The target is a phosphatase from Pseudomonadota, or possibly one domain of it.

Target sequence: MADKPLNFHQSTEQIATSGQPDRRQFHWIADEGYEVVINLAMHDSNNAIPEEGSLVASLGMQYINIPVPFDEPTAQHLQDFIGILKVLEKRKIWVHCEVNARVSAFMFHYLTKVKALPTDSANSPLMVKWRPRMDDTWREFMEINDDELGL

Starting minibinder sequence: QEAEEAFKAYKKIMKEFKKLFPPGEKNDSYQQDLSLAYYLGGKKNRAAGLKEAQEAYKKILEEKKKQ

Backbone model:
């Protein structure tokens, strides 16, 4: 049974998001025509695939890991993420972390700041559930402004 | 050791959940609840995350009974 990766959310026509895919799901992602995988999780997270970068590359996709510790997201992480997405905007991109929490937050900034989408359109279903439970670190991260990102 | 056992127990919950709750908007929302409970509840340690996931799963099962 070919289930979509954990907490899958199609963010735009070209950008899909999820939690951690398993090895079989990376084959499916490649078969669906994705060209780039961006991973925001740490290599020691639960369900991490130690050889994920080699696997993704062997399937003909580009692989980028921006390791974002869940307790220490930074404006620099976000700036790098946005820059990468802007360079690759014409490509079909899969963005994942462990459960699609970090990715949802990063995508919110990209969609509102670069794609000028309204807040309601930039939220993911997981983000709606997570916002009431955010600690101060993540609340501050969500308030990062354009000046901090060089936009 | 304890973290590995908690993760294994969480994976069993997710496996059972997927058997009982096929993909769909409401069940996808339940999956988000479960994964967030484990992930956010586990900031301190994995056993705490497991406990929160078990509580969330219990609520999901109770809601299913009401259908």
């Amino acid at each position: 049974m070919a289930d979509k990766p954990l907490n899958f959310h199609q963010s735009t026509e070209q950008i899909a998001t999820s939690g951690q895919p398993d090895r079989r799901q990376f084959h499916w992602i490649a078969d669906e025509g994705y060209e780039v995988v961006i991973n925001l999780a740490m290599h020691d997270s639960n369900n991490a695939i130690p050889e994920e970068g080699s696997l993704v590359a062997s399937l003909g996709m580009q692989y980028i890991n921006i390791p974002v510790p869940f307790d220490e997201p930074t404006a620099q992480h976000l700036q790098d993420f946005i820059g990468i997405l802007k360079v690759l905007e014409k490509r079909k991109i899969w963005v994942h972390c462990e459960v699609n929490a970090r990715v949802s937050a990063f995508m919110f900034h990209y969609l509102t700041k670069v794609k000028a989408l309204p807040t309601d359109s930039a939220n993911s279903p997981l983000m709606v559930k997570w916002r009431p439970r955010m600690d101060d670190t993540w609340r501050e991260f969500m308030e990062i402004n354009d000046d901090e990102l060089g936009l | 050791q304890e973290a590995e056992e908690a993760f294994k127990a969480y994976k069993k919950i997710m496996k059972e959940f997927k058997k009982l709750f096929p993909p769909g908007e409401k069940n996808d929302s339940y999956q988000q609840d479960l994964s967030l409970a484990y992930y956010l509840g586990g900031k301190k340690n994995r056993a705490a995350g497991l406990k929160e996931a078990q509580e969330a799963y219990k609520k999901i099962l109770e809601e299913k009974k009401k259908q």

All structures and outcomes here are computed predictions, and none has been confirmed by experiment.

What happens when the binder's second helix receives Q31N+D33Y? The variant is predicted to impair binding severely. In the starting design, Gln31 rests against the target's Leu6, and Asp33 forms a salt bridge with the target's Lys129. The variant cannot be placed reliably on the target. Losing the charge pair is a plausible cause, though either mutation could be responsible, and the start remains the parent sequence.

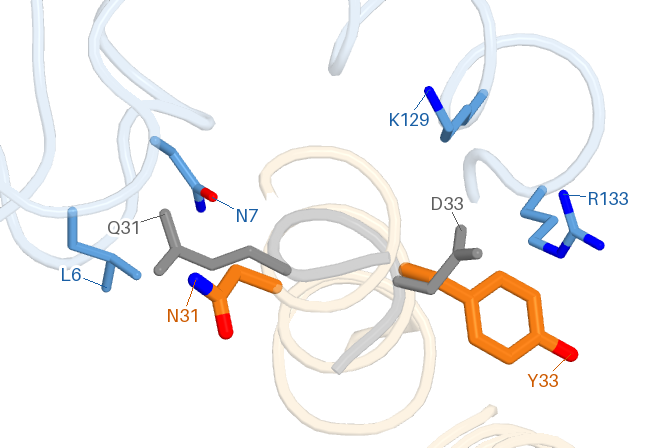
Q31N+D33Y near target Leu6 and Lys129, with old side chains in gray, new ones in orange and target residues in blue. Throughout, dashed lines are the polar contacts of just the one model drawn; only those that persist from model to model count as bonds in the text.

How does F7L+Y39F fare? Computed binding goes up, and this becomes the parent sequence. On the first helix, Leu7 keeps the target's Asn46 but gives up Asn47, which now hydrogen-bonds to binder Lys11. On the second, Phe39 loses tyrosine's hydrogen bond to target Arg102 while still lying against Phe70, Glu98 and Val99. The hydroxyl therefore seems dispensable, although the gain belongs to the pair.

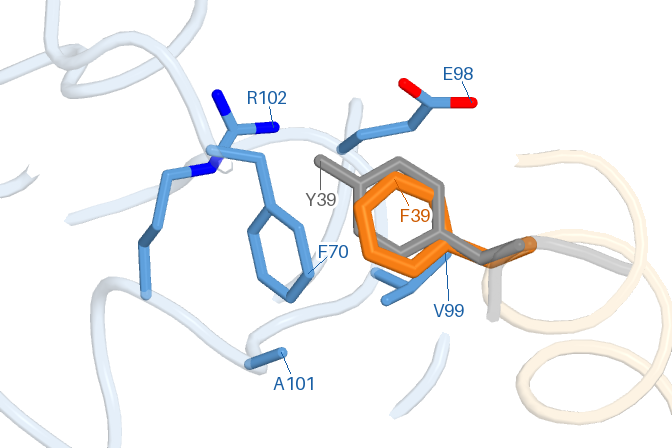
Y39F beside target Phe70, Glu98, Val99 and Arg102.

What about F39L+L40Y, at neighboring positions on the second helix? It scores far below the parent sequence. Leu39 no longer reaches the target's Glu98, and Tyr40 gains a hydrogen bond to Trp130 but loses Arg133. Moving the ring along by one position may fit this surface poorly, despite the new bond.

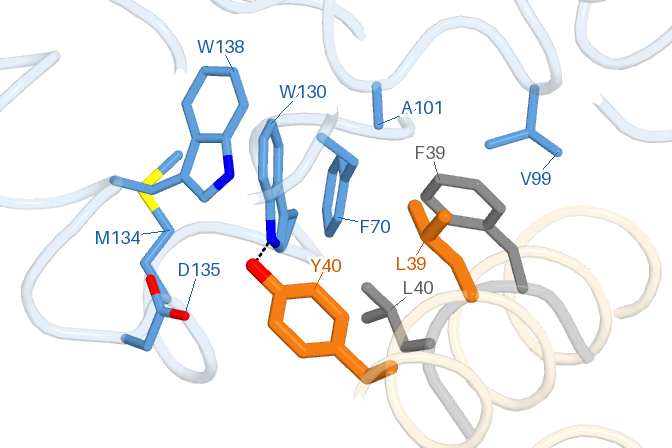
F39L+L40Y among target Phe70, Val99 and Trp130.

What does L36A+E52N do? It is expected to reduce affinity. Leu36, on the second helix, lies against the target's Lys129 and Trp130, whereas alanine only grazes that area. On the third helix, Asn52 cannot keep glutamate's salt bridge with target Arg133. The loss of hydrophobic bulk, of charge, or of both could explain the drop.

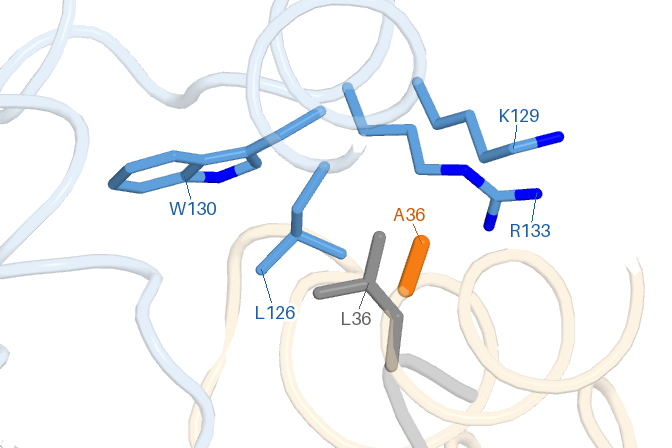
L36A facing target Leu126, Lys129, Trp130 and Arg133.

How does the calculation treat L7I+L40I? It disfavors the variant. Ile7 hardly reaches the target's Asn46, and Ile40 keeps Phe70 and Trp130 but loses Arg133. Hydrogen bonds from binder Lys11 to target Asn47 and from binder Arg46 to target Asn46 also disappear. Isoleucine branches closer to the backbone than leucine, so shape may matter even when size is unchanged.

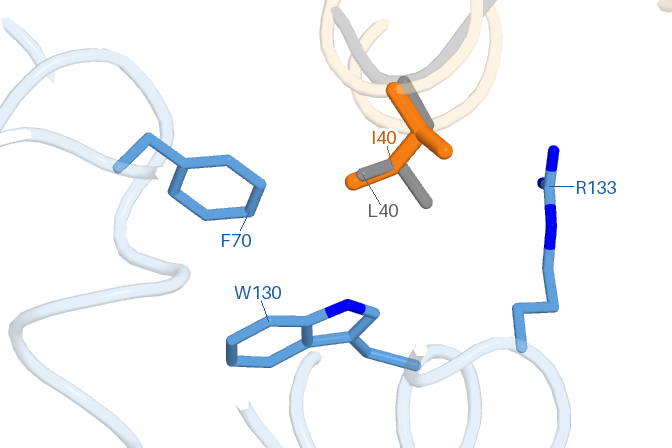
L40I with target Phe70, Trp130 and Arg133.

Where does L7F+F39H land? Computed binding stays about level, and the parent sequence is kept. Phe7 regains the target's Asn47 as binder Lys11 loses its hydrogen bond there. His39 touches Phe70, Glu98 and Val99 just as phenylalanine does, suggesting that a flat ring can serve here even when it is polar.

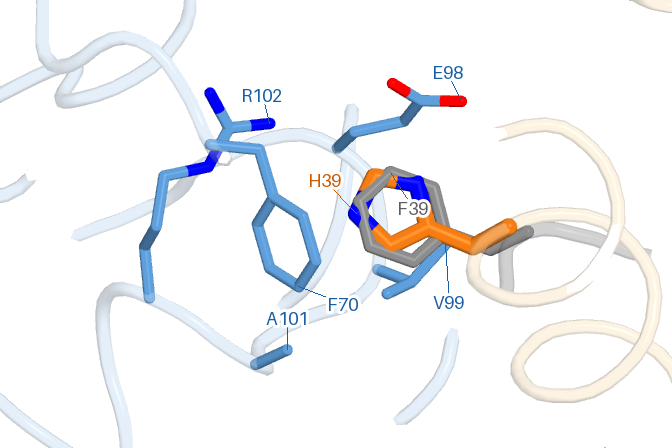
F39H beside target Phe70, Glu98 and Val99.

What follows from K11Y+L36W? Predicted binding falls sharply. Tyr11 preserves the hydrogen bond to target Asn47. Trp36 stays with Trp130 but trades Lys129 for Val99 and Ala101, while binder Leu40 loses Arg133. The large indole may disturb how the second helix sits, though its effect cannot be separated from that of Tyr11.

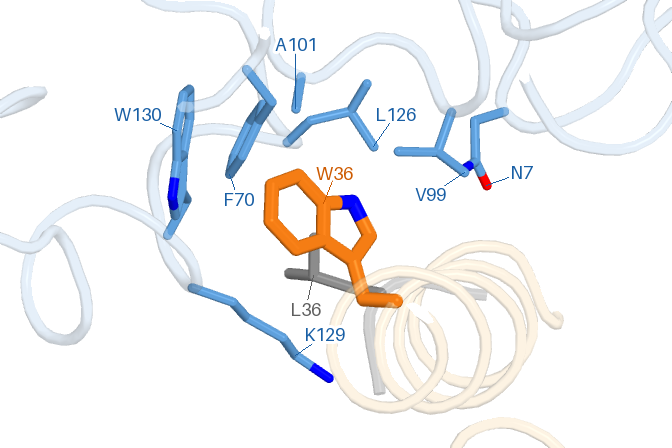
L36W among target Val99, Ala101, Lys129 and Trp130.

And Q32S+L36Y, a helical turn apart? This variant is strongly disfavored by the calculation. The parent's Gln32 and Leu36 together cover the target's Leu126, Lys129 and Trp130, but the variant yields no dependable bound structure. Serine may be too short or tyrosine too bulky, and there are no contacts to decide between them.

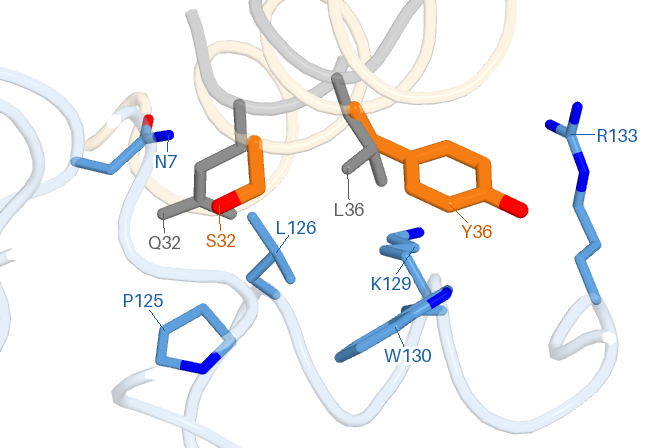
Q32S+L36Y near target Leu126, Lys129 and Trp130.

What is the effect of S29W+S35L on the second helix? It is expected to reduce affinity greatly. In the parent sequence, Ser29 hydrogen-bonds to the target's Lys129, while Ser35 bonds to Asn7 and touches Leu6. With both hydroxyls replaced by larger hydrophobic groups, the binder's placement becomes uncertain. Crowding and lost hydrogen bonds are both possible reasons.

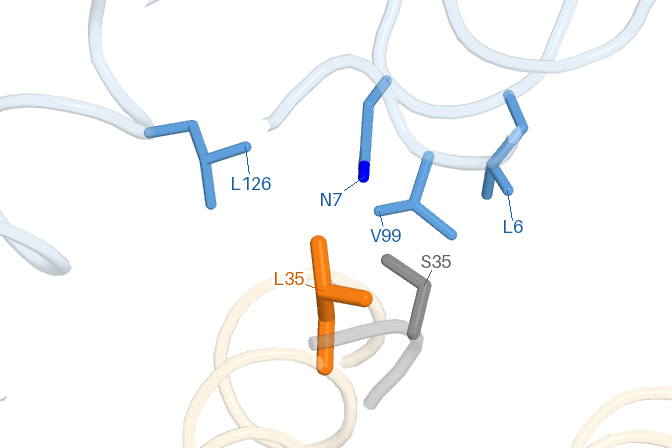
S35L near target Leu6, Asn7 and Val99.

How does D33Q+F39I compare? It scores well below the parent sequence, by a large margin. Gln33 still touches the target's Lys129 but forms no salt bridge, and a new hydrogen bond from binder Gln32 to that lysine apparently fails to compensate. Ile39 keeps phenylalanine's partners, so any cost there may lie in the missing flat face.

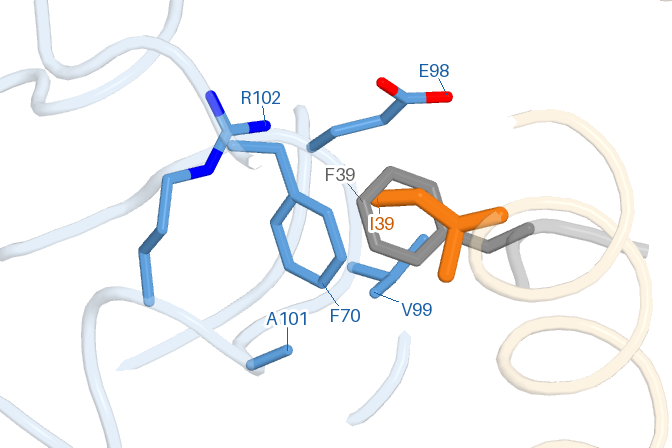
F39I beside target Phe70, Glu98 and Val99.

What does L7Q+S29Y bring? The variant is predicted to impair binding. Gln7 swaps leucine's packing against target Asn46 for a hydrogen bond, while binder Lys11 and Arg46 lose their bonds to Asn47 and Asn46. Tyr29 leans on target Lys129 without serine's hydrogen bond. The new polar contact seems not to repay those lost.

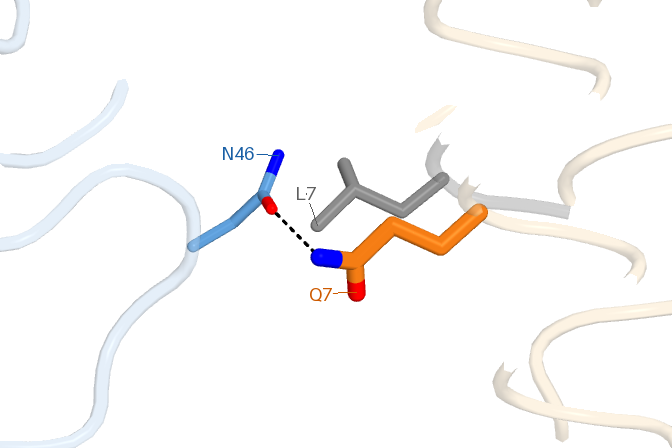
L7Q next to target Asn46.

What happens with K26E+K43Q, both on the second helix? Affinity is expected to rise, and the variant becomes the parent sequence. Position 26 has no lasting contact with the target in either form, and Gln43 touches target Phe70 as Lys43 does. The contacts do not explain the gain. A less positive binder might suit a site containing Lys129 and Arg133, but that is conjecture.

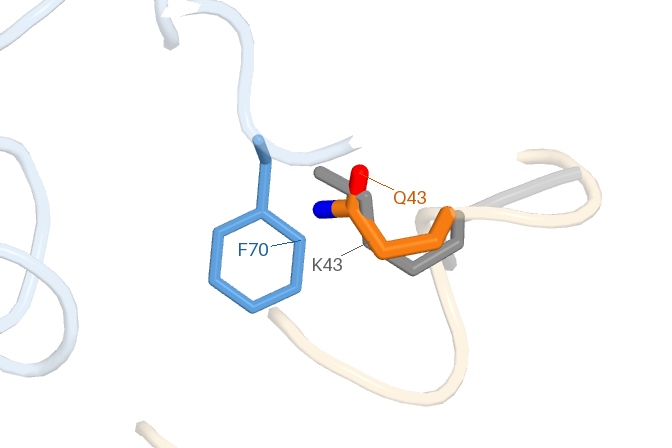
K43Q next to target Phe70.

How does P23L+F39M turn out? Computed binding goes down steeply. In a binder loop, Pro23 brushes the target's Asp3, whereas Leu23 meets Ala2. Met39 retains Phe70, Glu98 and Val99, but binder Ser35 loses target Leu6, and binder Arg46 loses its bond to Asn46. Both mutations replace a rigid ring with a flexible group, which may loosen the fit.

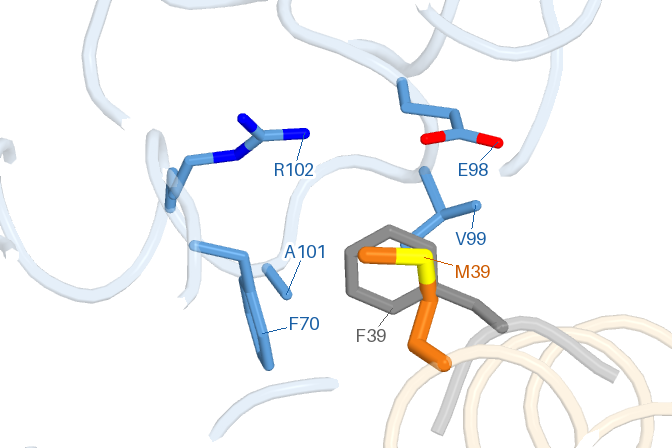
F39M beside target Phe70, Glu98 and Val99.

What about Q32R+F39Q? It scores below the parent sequence. Arg32 adds the target's Pro125 to glutamine's contacts with Asn7, Leu126 and Lys129, but brings a positive charge close to that lysine. Gln39 loses Glu98, and the salt bridge between binder Glu52 and target Arg133 disappears. Unfavorable charge and the missing ring could each contribute.

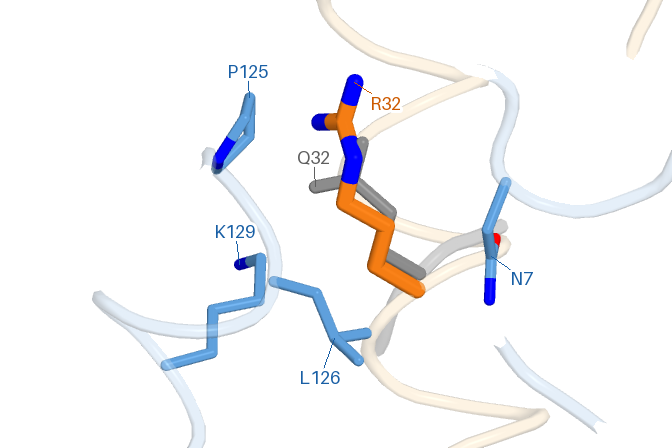
Q32R among target Asn7, Pro125, Leu126 and Lys129.

What does Y38F+G42A do to the second helix? It is predicted to improve binding and is carried forward as the parent sequence. Phe38 only skims the target's Asn46, as tyrosine does, and Ala42 adds a faint touch there that glycine lacks. Such light contacts explain little. Alanine favors helices more than glycine, so it may steady this segment, though neither mutation is tested alone.

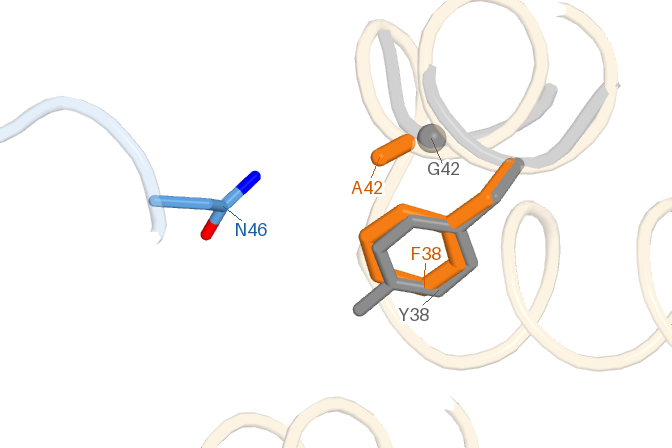
Y38F+G42A near target Asn46.

How does K11T+Q31V fare? Predicted affinity is essentially unchanged, so the parent sequence stays. Thr11 gives up the hydrogen bond to target Asn47, and Val31 makes only glancing contact with Leu6 and Asn7, where glutamine rests on Leu6. Both original contacts appear to be of secondary importance.

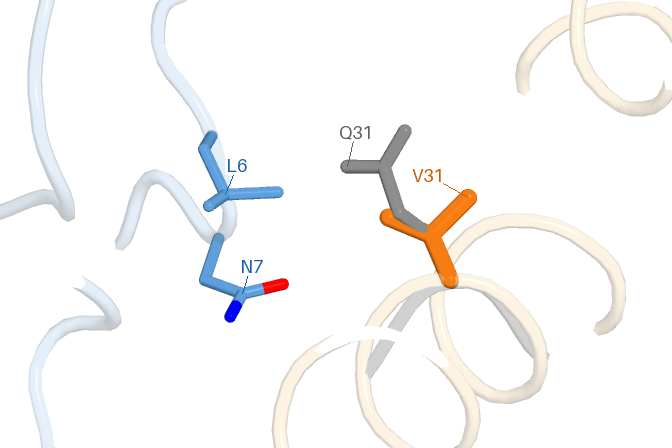
Q31V near target Leu6 and Asn7.

And what comes of K11R+S29H? The calculation disfavors it. Arg11 keeps the hydrogen bond to target Asn47, but His29 scarcely touches Lys129 and loses serine's bond to it. Position 29 is the likelier cause, since every variant with a ring there scores lower, although each carries another mutation.

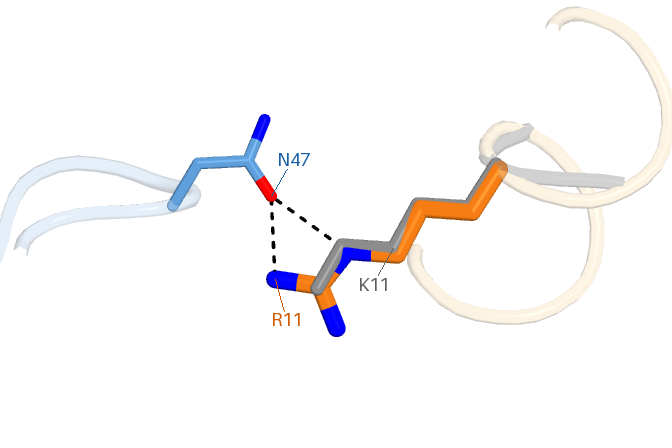
K11R next to target Asn47.

The best design combines F7L+K26E+Y38F+Y39F+G42A+K43Q. It scores far above the start, and its interface is predicted with confidence.

Final sequence: QEAEEALKAYKKIMKEFKKLFPPGEENDSYQQDLSLAFFLGAQKNRAAGLKEAQEAYKKILEEKKKQ

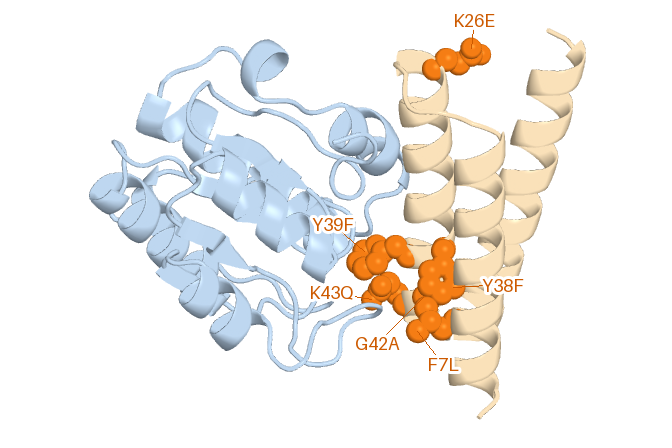
The final complex, with the target in pale blue, the binder in pale orange and side chains that differ from the start as orange spheres.

The predictions favor an interface carried by the binder's second helix, with the caution that every inference comes from paired mutations. At its hydrophobic center, they favor leucines at 36 and 40, against the target's helical Leu126, Lys129, Trp130 and Arg133 and its loop residue Phe70. Position 39 suits a flat ring over target Phe70, Glu98 and Val99, with phenylalanine in the best design and histidine apparently tolerated.

Around that center, they favor small or polar side chains: binder Ser29, Gln32 and Asp33 at target Lys129, and binder Ser35 at target Asn7. Binder Leu7 and Arg46 meet the target's Asn46, while positions 11 and 31 look more forgiving. The pairs Glu26 with Gln43 and Phe38 with Ala42 are favored with little change in contacts.

The predictions argue against shrinking or enlarging Leu36, replacing Leu40, removing the ring at 39, adding bulk at 29 or 35, and giving up the negative charges at 33 and 52 that can pair with the target's Lys129 and Arg133.